Scientist: How does the starting design, a 70-residue minibinder, sit on this Clostridium phosphoesterase?

Target sequence: MKIAIVSDSHGDLYNLDRAIESLDNIDKIIHLGDHYEDIISLNKKYNRDIIYVAGNNDWDRGDSSLKERLIDIEGLKIFLSHGHRYGIHYGIDKLYYRAKELNADVVLFGHTHRQFYELYDGITFFNPGSIAYPRDIGPGFGLIDINQGEFTIFPMRMQSV

Starting binder: MLLFIRRKRLSGDVVVEAEGQLRPDGRVSVTLTVDVDDDELKEEVKKRNREKVKSFLESLGLPLVEIEVR

Predicted structure:
């Protein structure tokens, strides 16, 4: 299963649209919050399977499933959280303890606008960065390929013209 | 940034990191970094991961136009 991972679009559809338009054979799109309605709006023309969580700048509509989610894809347990509830600016410790409670294999998070990857205590942590407003070297997103509980993460950047 | 997780924190480890850049034309440029202690093994690891990156990107409709291997 092939999945695009995006976050922190903040109402700017330019790079989000370019990234999704460029992808053939993508099975799902995950939006990790801070304007998850951007992917809902764009998906009217792409009609892909979408999953999203609410960030600190989003309305969660009183829906607890938007605060964070644990999903299972081909035996891989993936914890989705924007990260703002876990003090992610101070490191991954709080997010890690929650992932352990949930028995997660992978944690996808956002909020910092910086790409991040770490394998820690058998759990993989990935932040795609911001597709729109990076606080690191440029706009980012991620790709994940999942096959029977095995996975590969491919960090991506949007090249400037 | 790591694209393909090989090994973590072992002496004599093989470390492979990759990053893609999506070009305006929809094609991808890749930087592939290989850190391996053995020069002969390093060349085989570079070759294998170049092909894996190419195959993965092509499966998504993202043709690889160049790959820089370090």

Colleague: Its first strand pairs with the target's edge strand, G20 and L22 making backbone hydrogen bonds along target P155 to Q159. Binder V30, V53, F56 and L57 gather around target F154. Every structure and outcome here is a computed prediction, with nothing measured in a lab.

Scientist: In the first step, how does L22Q+P24D affect recognition of the target?

Colleague: Predicted recognition suffers. Binder Q22 keeps the strand pairing and hydrogen bonds to target S22, but loses target F141. In the loop, D24 trades target V161 for a salt bridge with R18. The polar gains probably don't repay the lost nonpolar packing.

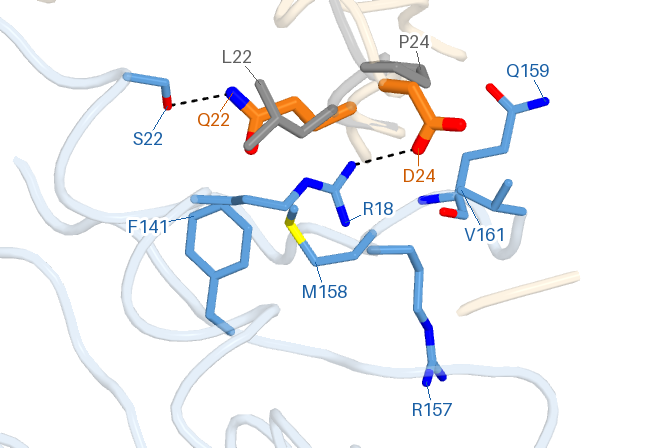
L22Q+P24D near target R18, S22, F141 and V161, with old side chains gray, new ones orange and target residues blue. In every panel, a dashed line is a polar contact in that particular model; some don't hold up in repeat predictions, and the text doesn't count them.

Scientist: Any binding penalty from L62R?

Colleague: Yes, a predicted penalty. This loop leucine rests on target S22 and L23, while arginine has no reliable placement. Its charge may suit that patch poorly.

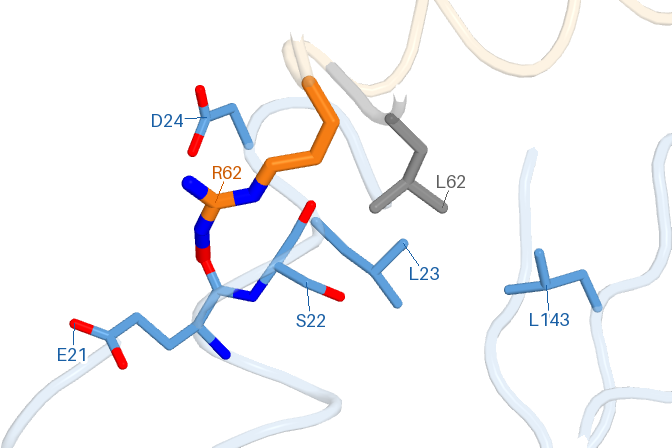
L62R beside target S22 and L23.

Scientist: Would Q21F be a setback?

Colleague: No, a predicted advance, and it becomes the incumbent. The glutamine on the pairing strand only grazes the target, whereas phenylalanine packs on target R157, plausibly because a flat ring suits arginine's flat, charged end.

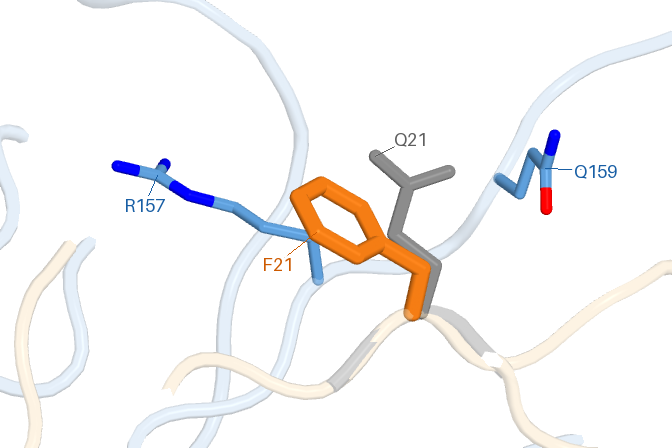
Q21F beside target R157 and Q159.

Scientist: What does R23L do for recognition?

Colleague: It declines in the model. The arginine, on the same strand, merely brushes target R18 and Q159. Leucine packs on Q159 and makes a backbone hydrogen bond to R18, so the contacts don't explain the decline.

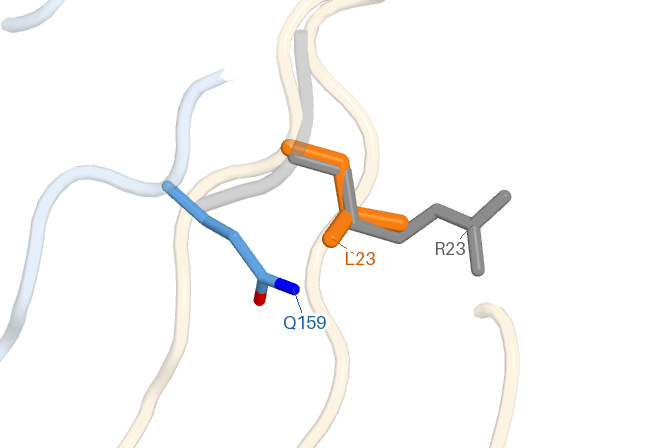
R23L beside target Q159.

Scientist: Is there a cost to R6P+G20P?

Colleague: A large one is predicted. Neither proline can be placed with confidence. Binder R6 has no stable contact to lose, but G20 pairs with target P155 and R157, and proline lacks the backbone NH for full pairing. That makes G20P a suspect, though the edits aren't separated.

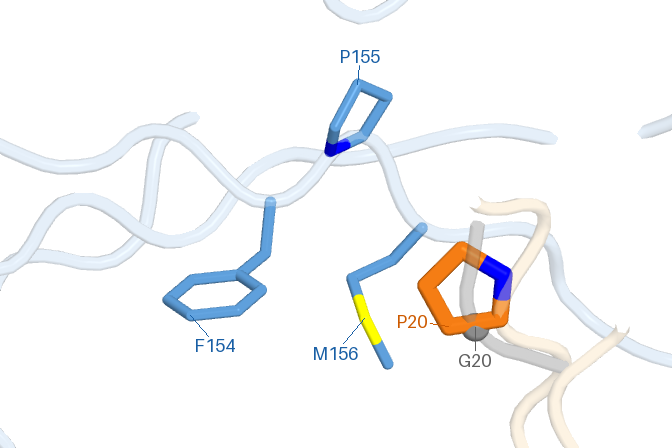
G20P beside target F154, P155 and M156.

Scientist: Does G20A+L22R set the binder back?

Colleague: Yes, predicted binding worsens sharply, and neither residue finds a dependable position. Both sit where the strands pair. A methyl might crowd that junction, or arginine might fit poorly against target F141 and M158.

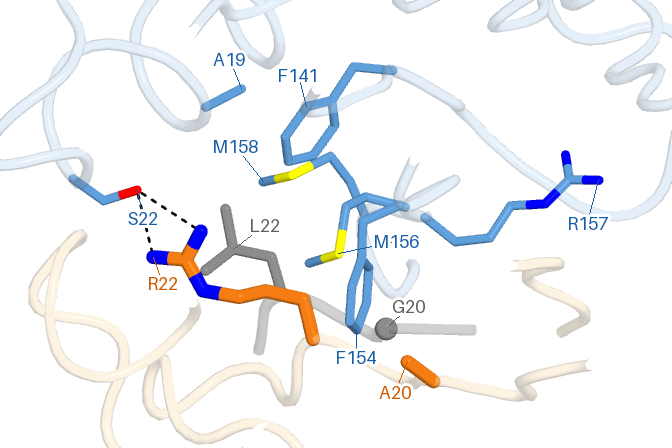
G20A+L22R near target F141, M156, R157 and M158.

Scientist: Can you help me understand the effect of F4L+S59A?

Colleague: Modelled recognition suffers. Binder F4, in the opening loop, only skims the incumbent's interface, while leucine packs on target Y117. On the helix, A59 keeps the backbone bond to target N25. Nothing there accounts for the drop.

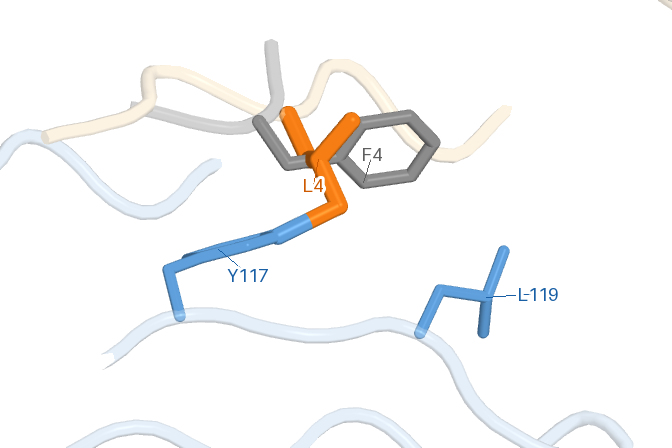
F4L beside target Y117 and L119.

Scientist: Any penalty for A18S+L60I?

Colleague: Yes, the prediction shows one. Serine gives up the strand alanine's packing on target F154. On the helix, isoleucine keeps target K2 and L143 but loses L23 and I26. Either loss of nonpolar contact could matter.

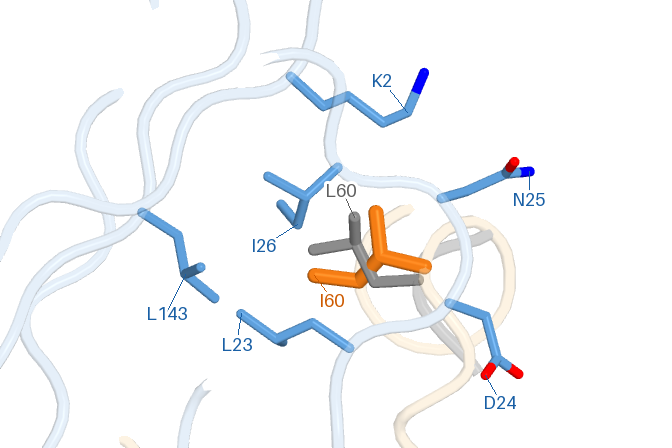
L60I near target K2, L23, I26 and L143.

Scientist: Would F4I be a move backward?

Colleague: Yes, expected binding worsens. Like leucine, isoleucine packs on target Y117, which phenylalanine only skims. Neither smaller side chain comes out ahead, so the ring may matter in a way the contacts don't show.

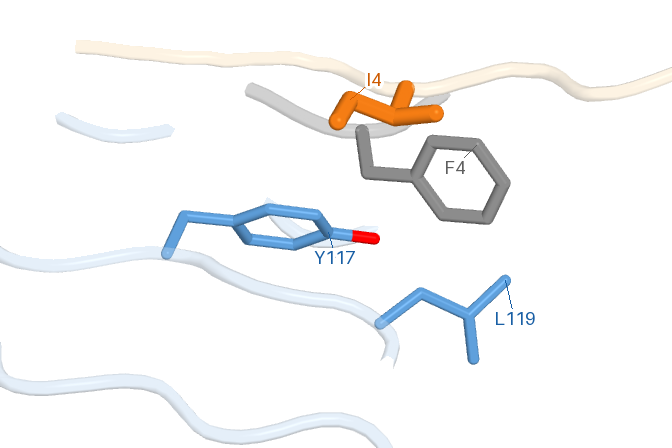
F4I beside target Y117 and L119.

Scientist: How does recognition respond to L22N?

Colleague: It falls steeply in the prediction. Leucine packs on target S22, F141 and M158, while asparagine has no convincing placement. This lone edit, alongside the glutamine and arginine variants, suggests the site needs a hydrophobic side chain.

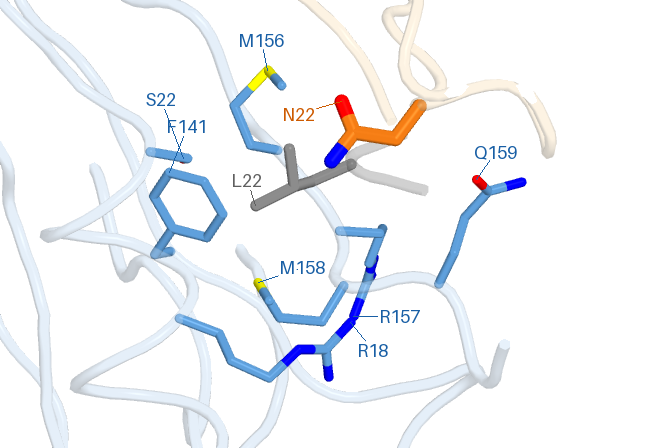
L22N near target S22, F141 and M158.

Scientist: Does S59D+L62I carry a penalty?

Colleague: It does in the model. Binder D59 keeps the backbone bond to target N25 and adds packing on K2. But I62 hardly reaches target S22 and L23, and binder L57 loses target F154. Looser packing may outweigh the gain.

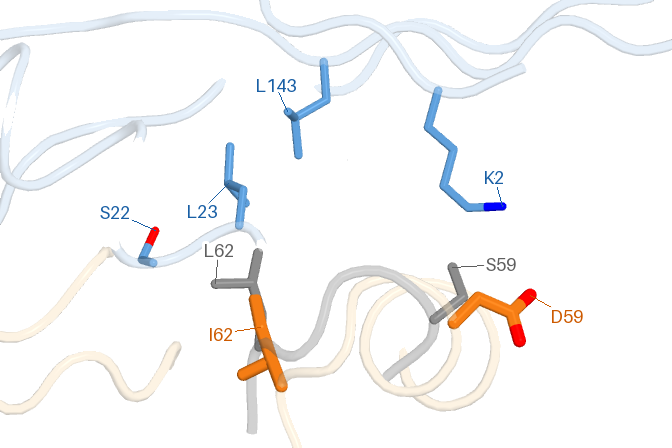
S59D+L62I near target K2, S22 and L23.

Scientist: Would the binder lose ground with E19A?

Colleague: Yes, predicted binding weakens. The strand glutamate forms a salt bridge with target R157, while alanine just grazes P155. Binder V30 and L57 also slip off target F154, so the charge pair may help seat the whole binder.

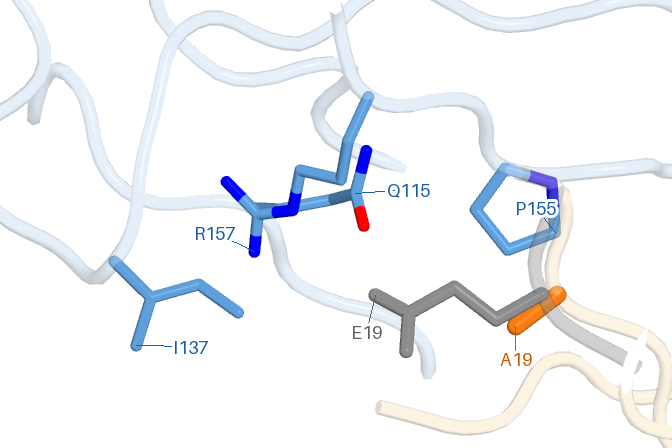
E19A beside target P155 and R157.

Scientist: And the effect of M1Q on recognition?

Colleague: A large predicted loss. In the incumbent, the terminal methionine packs on target F116, whereas glutamine's position is uncertain. A nonpolar contact may help, but one contact hardly explains so big a fall.

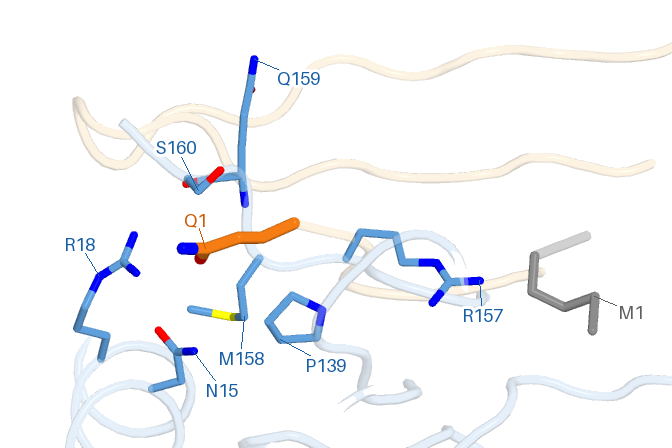
M1Q, with the variant laid onto the earlier pose, near target R18, R157 and M158.

Scientist: Any binding cost from R7M+P24Y?

Colleague: Yes, a computed cost. Binder R7 brushes target L119, and methionine holds no lasting contact. Y24 packs on target R18, Q159 and V161, well beyond proline's light touch. The added contacts leave the result unexplained.

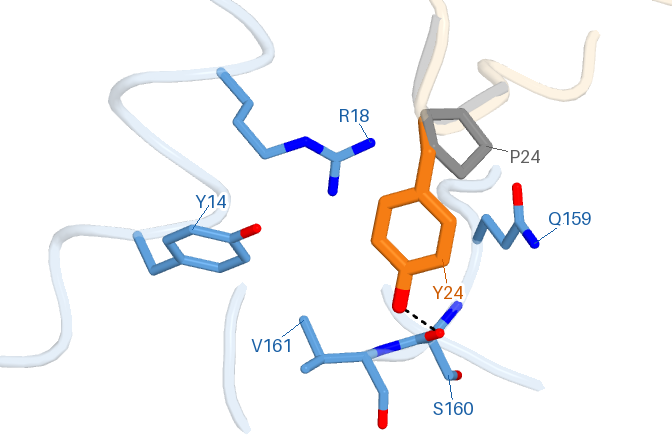
P24Y near target R18, Q159 and V161.

Scientist: Is I5M+R6P a setback?

Colleague: No, predicted binding improves, making this the incumbent. Binder M5 loses isoleucine's packing on target T152, but P6 lies against target Y117, E118 and L119, where arginine held nothing. Proline may steady the loop, though the edits share the credit. It also strengthens the suspicion against G20P in the earlier pair.

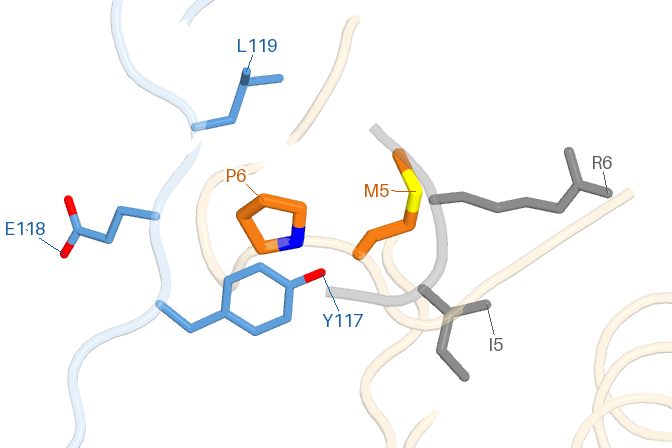
I5M+R6P beside target Y117, E118 and L119, with the old binder laid onto the new pose.

Scientist: What happens to recognition with L57F+L60I?

Colleague: It improves in the model, and both edits join the incumbent. Binder F57 keeps target F154 and adds M156, while I60 keeps K2 but loses L143 and the backbone bond to D24. The larger ring may fill the hydrophobic face better, though neither edit appears alone.

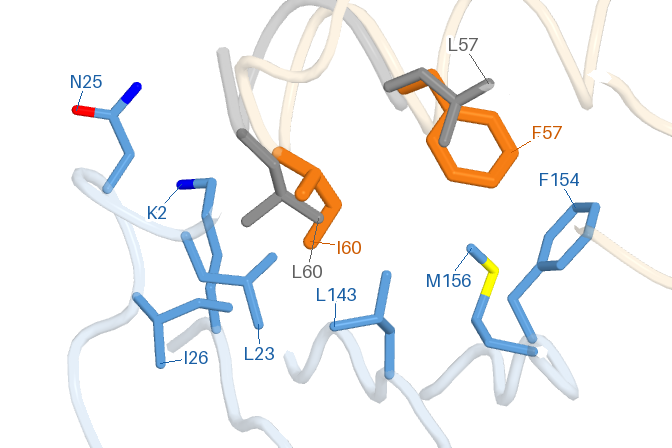
L57F+L60I near target K2, L143, F154 and M156.

Scientist: Is there a penalty for R7Y+P24A?

Colleague: A heavy one is predicted. Binder Y7 makes no stable contact, where arginine brushed target Y117. A24 gains a backbone bond to target Q159 but loses V161, and binder L22 and V30 shed contacts too. Proline's stiffness may help position the strands, but the size of the loss is unexplained.

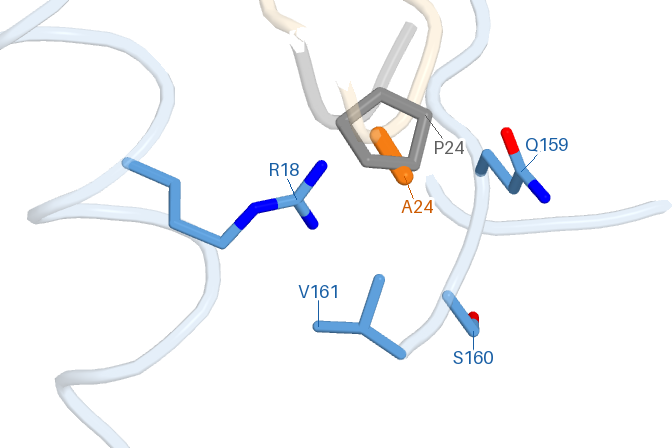
P24A near target Q159 and V161.

Scientist: Would D13E+G20P take the binder backward?

Colleague: Yes, modelled binding worsens. Binder position 13, in a loop, has no steady contact either way. P20 packs on target F154, P155 and M156 but loses the backbone bond to P155, as expected without an NH. The pose shifts, and binder A18 and E19 lose packing, probably because the pairing is disturbed.

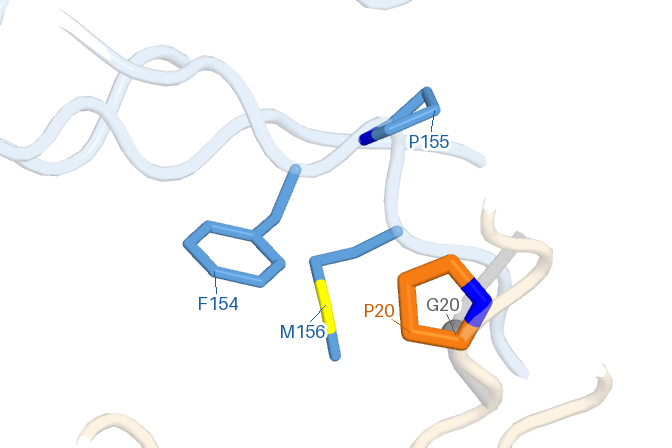
G20P against target F154, P155 and M156.

Scientist: Which design is best overall?

Colleague: The one carrying I5M+R6P+Q21F+L57F+L60I. Its predicted binding is far better than the start's, with a confidently modelled interface.

Final binder: MLLFMPRKRLSGDVVVEAEGFLRPDGRVSVTLTVDVDDDELKEEVKKRNREKVKSFFESIGLPLVEIEVR

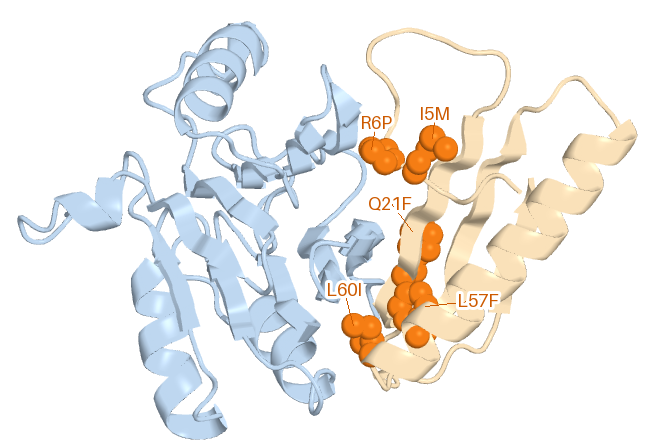
The final complex, with the target pale blue, the binder pale orange and side chains that differ from the start as orange spheres.

Scientist: So what does this target want from a binder?

Colleague: The predictions favor a strand paired along target P155 to Q159, with glycine at binder position 20 and leucine at 22 against target F141 and M158. Target R157 suits an acid at binder 19 and an aromatic ring at 21. Around target F154 and M156, they favor nonpolar side chains such as binder A18, V28, V30, V53, F56 and F57. In the loops, they favor keeping binder M1, F4, P24 and L62, with P6 against target Y117 to L119, though the evidence for the prolines comes from paired edits.

They argue against proline at binder 20, polar residues at 22, arginine at 62 and removing the acid at 19. Extra contacts at the rim are no guarantee of better predicted binding.